The binder covered a surface where an N-terminal helix, several β-strands and their neighbouring loops came together, presenting a mixture of aromatic, aliphatic and polar groups. This surface belonged to a bacterial YdhG-like domain-containing protein, and the binder was a nanobody (VHH), with the binding loops CDR1, CDR2 and CDR3.

Target sequence: MAEHKWHEEFAALKKIVLSAHLTEETKWGCACFTYNDQNVVLIHGFKEYCALLFFKGSIMHDPENILVQQTANVQAGRQLRFTGLAEIKKQAKVIKDYVEEAIRVEKSGAKVEFKDTNDFPMADEFLQKLDEHPALAEAFYALTPGRQRGYLLHFSSAKQSKTRESRVEKCMPQILAGKGLDD

Starting nanobody sequence: QVQLAESGGGLVQAGGSLRLSCAASGRSLENLFVGWFRQAPGKERDFVAGIGGGFGSTYYADSVKGRFTITRDNYKNTLYLQMDSLKPEDTAVYYCKGEYLNFETLKGGDVWGQGTLVTVSS

Predicted complex (target, then binder):
Amino acid sequence: MAEHKWHEEFAALKKIVLSAHLTEETKWGCACFTYNDQNVVLIHGFKEYCALLFFKGSIMHDPENILVQQTANVQAGRQLRFTGLAEIKKQAKVIKDYVEEAIRVEKSGAKVEFKDTNDFPMADEFLQKLDEHPALAEAFYALTPGRQRGYLLHFSSAKQSKTRESRVEKCMPQILAGKGLDD
Amino acid sequence: QVQLAESGGGLVQAGGSLRLSCAASGRSLENLFVGWFRQAPGKERDFVAGIGGGFGSTYYADSVKGRFTITRDNYKNTLYLQMDSLKPEDTAVYYCKGEYLNFETLKGGDVWGQGTLVTVSS
């Protein structure tokens, strides 16, 4: 009854990951594997594939060139993707090598360098709305730096002032609710 | 993009049964933690029951263990809460909640349904 599309693949992946001395936890309904309380890798199923998601994937060595960046906006996370059990079993050694590399990155104390809010200019149209609406300003600066950057990029990437203004106006309810652009 | 919609609430006598449904769209329930919370008038939302992704481990608040059963239908992408042996103190608005990882930011996110009212008369 609780069986899902990728249950055999999840079991196989979990076995490989646990052989690398990580602690299994459940986070966001997923098997999430940690080292010293830091998220290292998690197992997730998508409609067309199942994946190992590496939280610091962007700074891992990738000798087989098989780490996938899910979208251009993903700065840190990278995925190994699989469409069947046979593929996972055949690649078990490679998968374990990648998990060991992820652990090496975590042990090293390396951190992914994210672009921060100060690297993104604030569109004049947004500045005007912040000046006009103190509650909006309060809500915006209460957001995490990543959520702030997401909005700033969204507003400033439009070349026309009318488009920037429209984007700002459409996002004001989300900002006031304490949400990020993609929440 | 995850959206949740509850249904199945209503009025029932103490000792009766009711089944709540939570239909999901935008993401498969099997890939996230989903659960039920309830809010009695003037109180905070309290956890009732949840089911995890993958192998579907279930969790229950002590106050409902043995009386409530959470299940998931992955084909219909729908979460159910079977509530048996209902008591007046179970009266509340029941909410469906999904907890998920935002893959772009690698941060957790939440989504809530609109709620369905359950009233248990003595």
């Amino acid at each position: 009854m609780a069986e899902h599309k990728w249950h055999e693949e999840f079991a196989a992946l979990k076995k490989i990951v646990l052989s690398a001395h990580l602690t299994e936890e459940t986070k966001w309904g997923c098997a999430c594997f940690t080292y010293n309380d830091q998220n290292v890798v998690l197992i997730h199923g998508f409609k067309e594939y199942c994946a190992l998601l590496f939280f610091k994937g962007s700074i891992m060595h990738d000798p087989e060139n098989i780490l996938v960046q899910q979208t251009a906006n993903v700065q840190a996370g990278r995925q190994l993707r699989f469409t069947g059990l046979a593929e996972i079993k055949k690649q078990a050694k490679v998968i374990k090598d990648y998990v060991e590399e992820a652990i090496r990155v975590e042990k090293s104390g390396a951190k992914v360098e994210f672009k921060d809010t100060n690297d993104f200019p604030m569109a004049d149209e947004f500045l005007q709305k912040l000046d006009e609406h103190p509650a909006l300003a309060e809500a915006f600066y209460a957001l995490t730096p990543g959520r702030q950057r997401g909005y700033l990029l969204h507003f400033s990437s439009a070349k026309q002032s009318k488009t920037r203004e429209s984007r700002v106006e459409k996002c004001m309810p989300q900002i006031l609710a304490g949400k990020g652009l993609d929440d | 993009q995850v959206q949740l919609a509850e249904s199945g609430g209503g009025l029932v006598q103490a000792g009766g049964s009711l089944r709540l449904s939570c239909a999901a769209s935008g993401r498969s329930l099997e890939n996230l933690f989903v659960g039920w919370f309830r809010q009695a008038p003037g109180k905070e939302r309290d956890f009732v029951a949840g089911i995890g992704g993958g192998f579907g481990s279930t969790y229950y608040a002590d106050s409902v263990k043995g009386r409530f059963t959470i299940t998931r239908d992955n084909y219909k992408n729908t979460l159910y809460l079977q509530m048996d042996s209902l008591k007046p103190e179970d009266t509340a608005v029941y909410y469906c909640k999904g907890e998920y990882l935002n893959f772009e930011t690698l941060k957790g996110g939440d989504v809530w349904g609109q709620g369905t009212l359950v009233t248990v008369s003595s």

All structures and outcomes described here were predicted by a structural model and, though plausible, were not verified by experiment. Residues were numbered sequentially along each chain, without an antibody numbering scheme. Every change was made in the nanobody, and each variant was compared with the parent sequence, meaning the best design up to that point.

## Variant 1: L101→D

L101→D replaced a hydrophobic CDR3 side chain with a short acidic one. The leucine's contacts were unknown, because the starting nanobody could not be placed reliably on the target. Predicted binding was reduced. The variant's placement was also uncertain, so no particular contact could account for the loss.

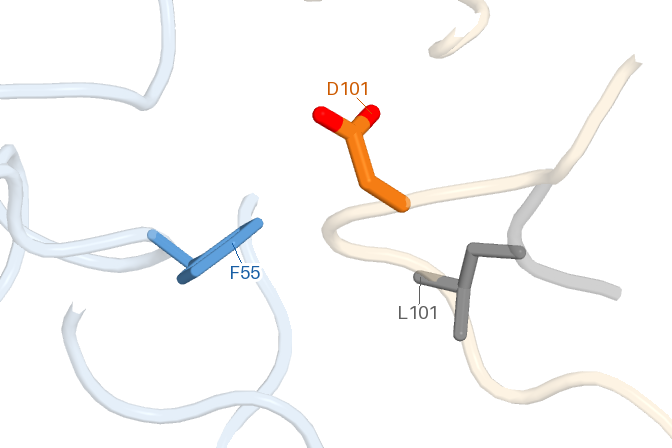
L101→D near target F55, with the parent laid onto the variant's pose; the old side chain is gray, the new one orange and target residues blue. These views use one predicted model apiece and draw its polar contacts as dashes; some don't hold up in repeat predictions, and the text doesn't count them.

## Variant 2: G54→D

In CDR2, G54→D put an acidic side chain in place of a glycine whose partners were likewise undefined. Predicted affinity was essentially unchanged. No dependable binding orientation emerged, and the starting sequence remained the parent.

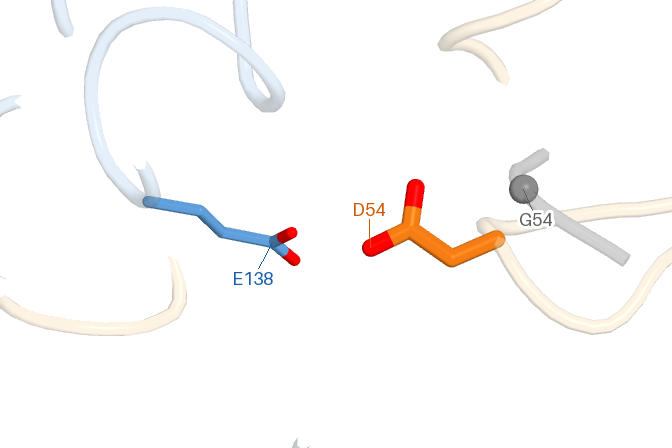
G54→D near target E138, with the parent laid onto the variant's pose.

## Variant 3: L32→M

L32→M exchanged a branched CDR1 residue, with no assignable contacts, for the longer, more flexible methionine. The modelled interface improved, and the change was carried forward. The nanobody now had a defined position, in which M32 only grazed target W28. So light a contact hardly explained the gain, which may have come indirectly through the shape of the loop.

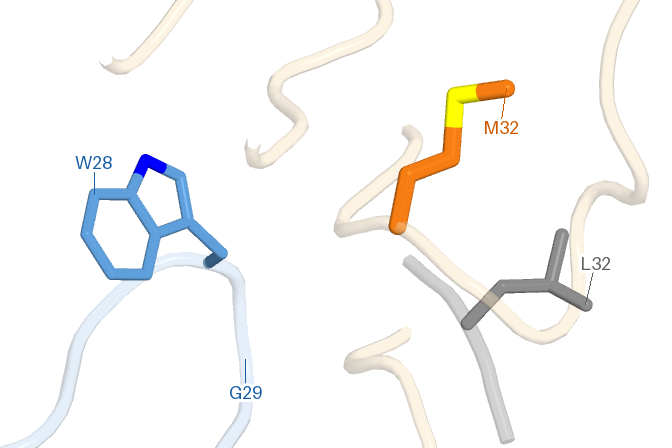
L32→M beside target W28 and G29.

## Variant 4: F103→T

F103→T put a small, hydroxyl-bearing residue in place of a CDR3 ring that rested against target L53 and Q70. The change was predicted to be advantageous and joined the parent sequence.

T103 packed against target H44, F46 and L53 and formed a hydrogen bond with Q70. Nearby, binder L101 traded its contact with target F55 for one with L42, and binder L106 reached target L53. Threonine probably suited this mixed patch by offering both a methyl group for packing and a polar group, while its smaller size may have let the loop settle more closely.

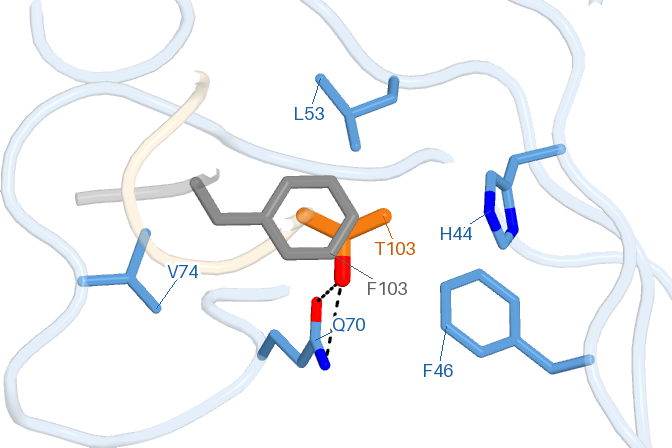
F103→T among target H44, F46, L53, Q70 and V74.

## Variant 5: M32→L

M32→L restored the original leucine where methionine lightly brushed target W28 and G29. Predicted affinity was lower, so M32 stayed. Leucine made the same marginal contacts, but the nanobody shifted and its N74 lost a hydrogen bond to the backbone of target E3. As in variant 3, position 32 seemed to act through the seating of the binder more than through its own contacts.

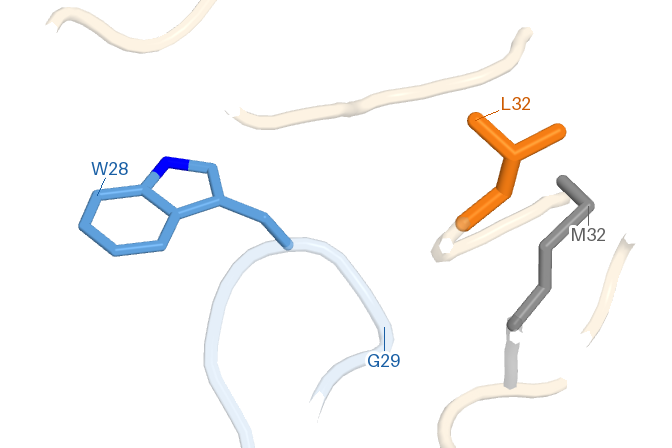
M32→L beside target W28 and G29.

## Variant 6: F55→K

F55→K introduced a positive charge into CDR2, where the binder's phenylalanine lay against H7 and K14 of the target helix. The modelled interface deteriorated. K55 found no lasting partner, and new contacts elsewhere (binder L101 against target F55, and a hydrogen bond from binder E104 to target T71) did not compensate. The likely cost was the loss of ring packing, perhaps compounded by repulsion from target K14.

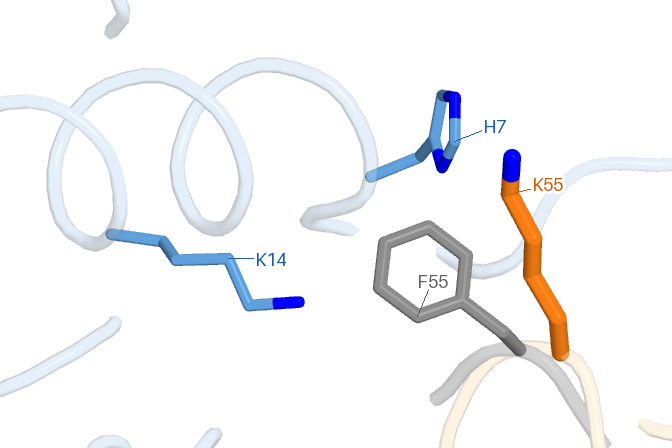
Binder F55→K with target H7 and K14.

## Variant 7: Y100→L

Y100→L substituted an aliphatic side chain for a CDR3 tyrosine that made only glancing contact with target W28. Predicted binding was greatly reduced, and the nanobody could no longer be placed with confidence. The tyrosine's slight contact did not explain such a loss; its ring may instead have supported the conformation of CDR3.

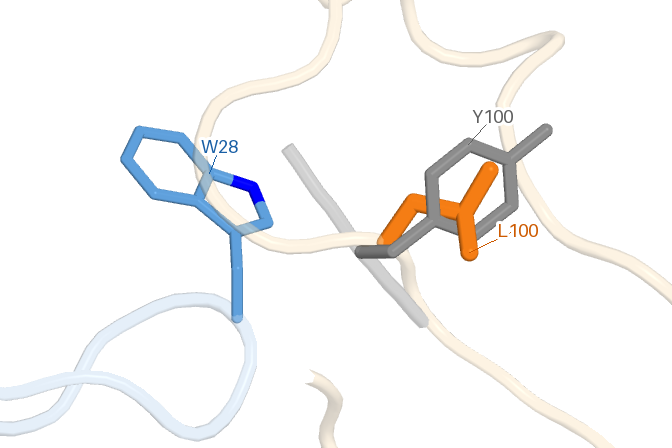
Y100→L near target W28, with the variant laid onto the parent's pose.

## Variant 8: L101→N

L101→N placed a polar amide where leucine packed against target W28 and L42. This was predicted to be severely damaging, and no reliable binding mode remained. Since asparagine is not much smaller than leucine, the result suggested that this patch needed a nonpolar partner.

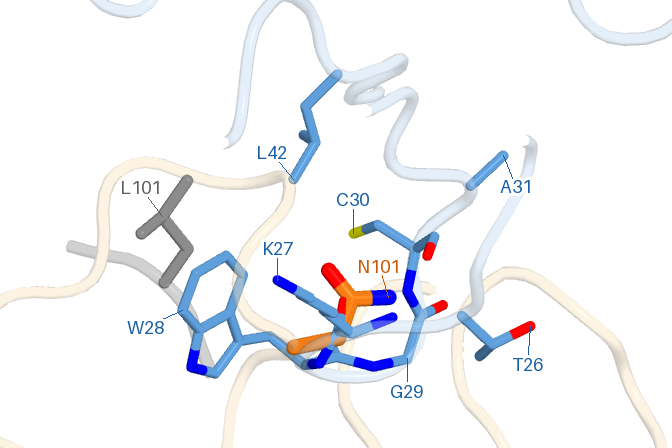
L101→N near target T26 to A31 and L42, with the variant laid onto the parent's pose.

## Variant 9: L101→Y

L101→Y replaced the same leucine, lying against target W28 and L42, with a large aromatic residue. Predicted affinity was far lower, and the binder's position became uncertain. Tyrosine was probably too bulky or too polar at its tip. Together with aspartate and asparagine, it pointed to a preference for a medium-sized hydrophobic side chain.

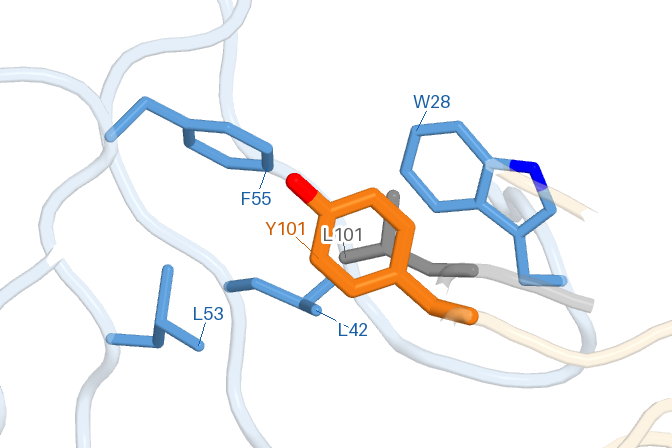
L101→Y with target W28, L42, L53 and F55.

## Variant 10: L106→I

L106→I moved the branch point of a CDR3 side chain that sat against target L53 and F55. The modelled interface deteriorated sharply. The nanobody adopted a different orientation, with I106 making no consistent target contact. Because the two residues are isomers, shape was the likely cause: isoleucine branches next to the backbone, which alters both its reach and the loop conformations it allows.

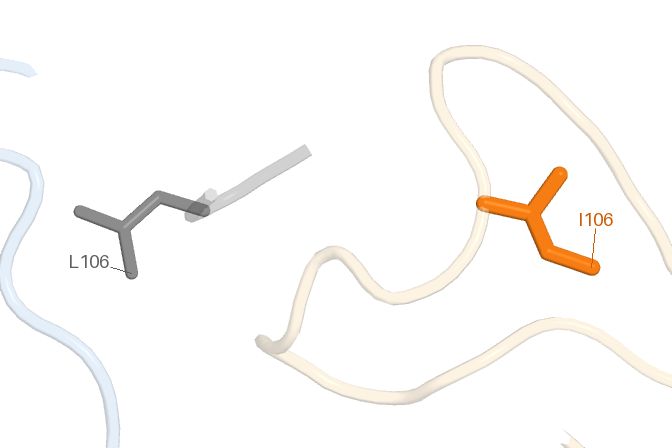
L106→I with the parent laid onto the variant's pose and no target residue close enough to show.

## Variant 11: G52→S/G54→D

G52→S/G54→D gave side chains to two CDR2 glycines. G52 had only skimmed target G29, and G54 had been in similarly faint contact with target H4 and G29. Predicted binding was greatly improved, and both changes entered the parent sequence.

S52 lightly touched target T26, G29 and C30. D54 packed against target F10, G29 and C30, formed a backbone-to-backbone hydrogen bond with G29, and hydrogen-bonded to the backbone of A31. Binder F55 also reached target F10, although binder N31 lost its packing against target G45 and binder N74 its hydrogen bond to target E3.

Short polar side chains are well suited to exposed backbone, and replacing the glycines may also have stiffened CDR2. Neither change could be credited alone: G52→S was never tested separately, and G54→D had been neutral in the poorly placed starting nanobody.

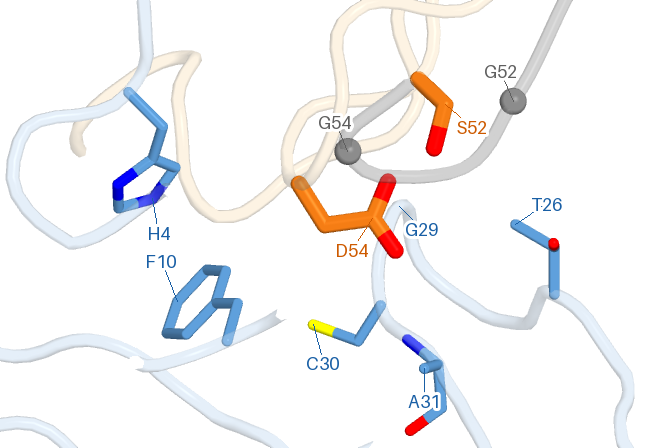
G52→S/G54→D with target H4, F10, T26, G29, C30 and A31.

## Variant 12: E104→Q

E104→Q removed the charge from a CDR3 residue that leaned on target V74. The change was predicted to be tolerated, with no clear gain, and E104 was retained. Glutamine kept the same contact, suggesting that the methylene groups common to both residues mattered more than the charge.

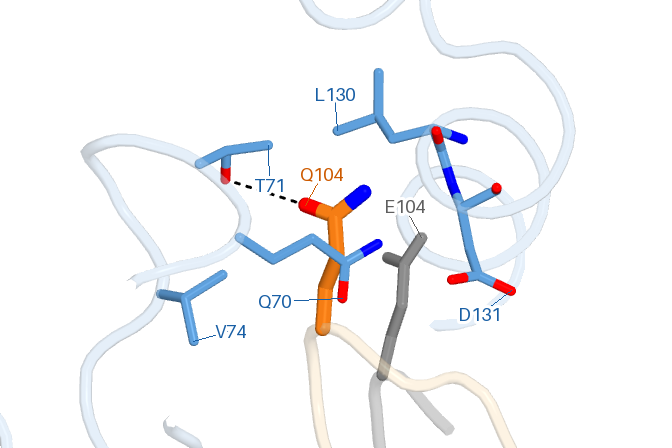
E104→Q with target Q70, T71, V74, L130 and D131.

## Variant 13: D54→I/Y100→K

D54→I/Y100→K altered two loops. D54 had packed against target F10, G29 and C30 and hydrogen-bonded to the backbone at G29 and A31, while Y100 had grazed target W28. Predicted affinity was much lower.

The nanobody shifted, bringing I54 against target F55 and A76, with a backbone hydrogen bond to G77. K100 had no stable partner, binder E30 lost its hydrogen bonds to target H4 and K5, and binder F55 left target F10. Losing either the polar anchor or the tyrosine could have been responsible.

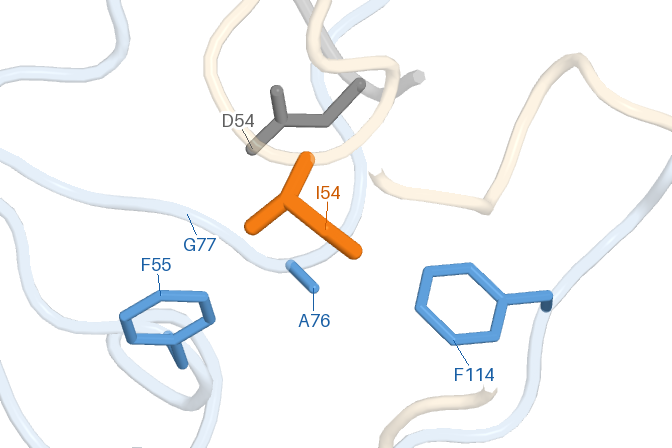
D54→I near target F55, A76, G77 and F114, with the parent laid onto the variant's pose.

## Variant 14: D110→E

D110→E lengthened an acidic CDR3 residue that had no persistent contact with the target. Predicted binding was effectively unchanged, and the parent sequence was kept. E110 also stayed clear of the target, which probably explained why the extra length mattered little.

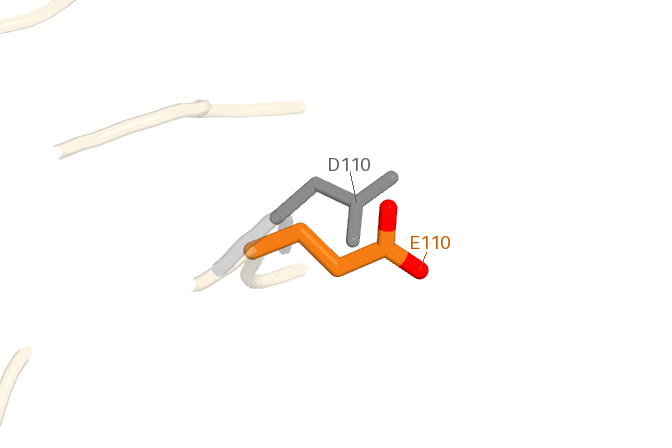
D110→E, with no target residue close enough to show.

## Variant 15: F33→E/Y100→D

F33→E/Y100→D turned two aromatic residues into acids. F33 in CDR1 had packed against target W28, which Y100 only brushed. The pair was predicted to be highly damaging. In a different binding orientation, E33 lay against target W28 and F55, while D100 held no regular contact. Carboxylates were probably poor substitutes for rings around the tryptophan, although the two effects could not be separated.

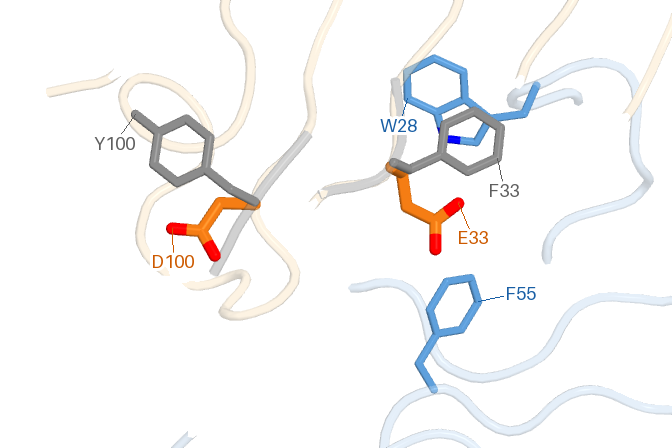
F33→E/Y100→D near target W28 and F55, with the parent laid onto the variant's pose.

## Variant 16: G53→Y

G53→Y added a large ring to a CDR2 glycine that scarcely met target H4 and G29. The modelled interface deteriorated markedly.

Y53 packed against target C30 and H44 and hydrogen-bonded to H44. As the nanobody shifted, its F33, E99 and E104 gained contacts with target G29, W28 and Q70, respectively. However, binder R27 lost its hydrogen bond to target H44, and binder E30 lost its packing and backbone hydrogen bond with target H4. The ring apparently made room for itself by displacing CDR1, at a cost the new contacts did not repay.

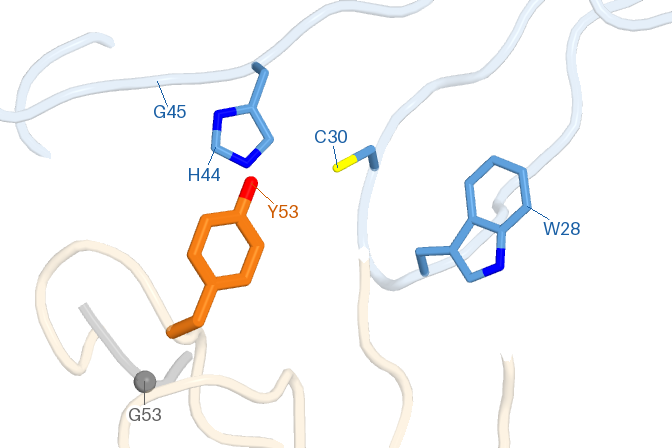
G53→Y near target W28, C30, H44 and G45, with the parent laid onto the variant's pose.

## Variant 17: Y100→K

Y100→K, now made alone, put a flexible, charged side chain in place of the tyrosine at the edge of target W28. Predicted binding was strongly reduced. The nanobody sat differently, and K100 made no sustained target contact. This change could therefore have sufficed for the loss in variant 13, leaving the effect of D54→I unresolved. Every replacement of Y100 was consistent with a role for tyrosine in shaping CDR3.

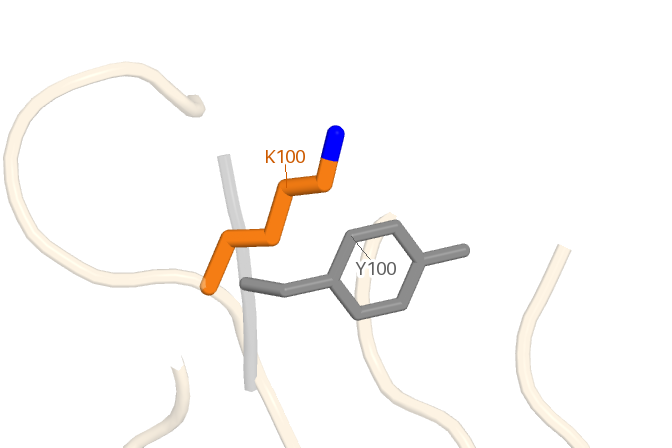
Y100→K with the parent laid onto the variant's pose and no target residue close enough to show.

## The final design and the target's preferences

Variant 11 was the best design overall, carrying L32→M/G52→S/G54→D/F103→T. Its predicted binding was greatly improved over that of the starting nanobody, although its interface was modelled with only moderate confidence.

Final nanobody sequence: QVQLAESGGGLVQAGGSLRLSCAASGRSLENMFVGWFRQAPGKERDFVAGISGDFGSTYYADSVKGRFTITRDNYKNTLYLQMDSLKPEDTAVYYCKGEYLNTETLKGGDVWGQGTLVTVSS

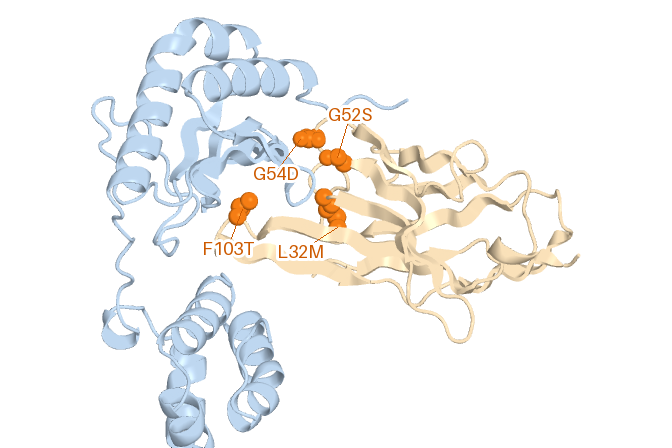
The final complex, with the target pale blue, the binder pale orange and side chains that differ from the start as orange spheres.

In CDR3, the predictions favored closely fitted side chains of modest size: leucine at 101 against target W28 and L42, leucine at 106 against target L53 and F55, and threonine at 103 to combine packing against target H44, F46 and L53 with a hydrogen bond to Q70. Binder positions 104 and 110 accepted conservative changes.

In CDR2, they favored serine at 52 together with aspartate at 54, beside the target backbone from G29 to A31, with glycine between them and phenylalanine at 55 against the target helix. In CDR1, F33 covered target W28, while R27, E30 and N31, which were never varied, hydrogen-bonded to the target around H4 and H44. Methionine at binder position 32 and tyrosine at 100 were preferred despite minimal contact.

The changes to avoid, according to the predictions, were polar or bulky residues at 101, β-branched isoleucine at 106, a large ring at 53, a positive charge at 55, and removal of the aromatic ring at 100.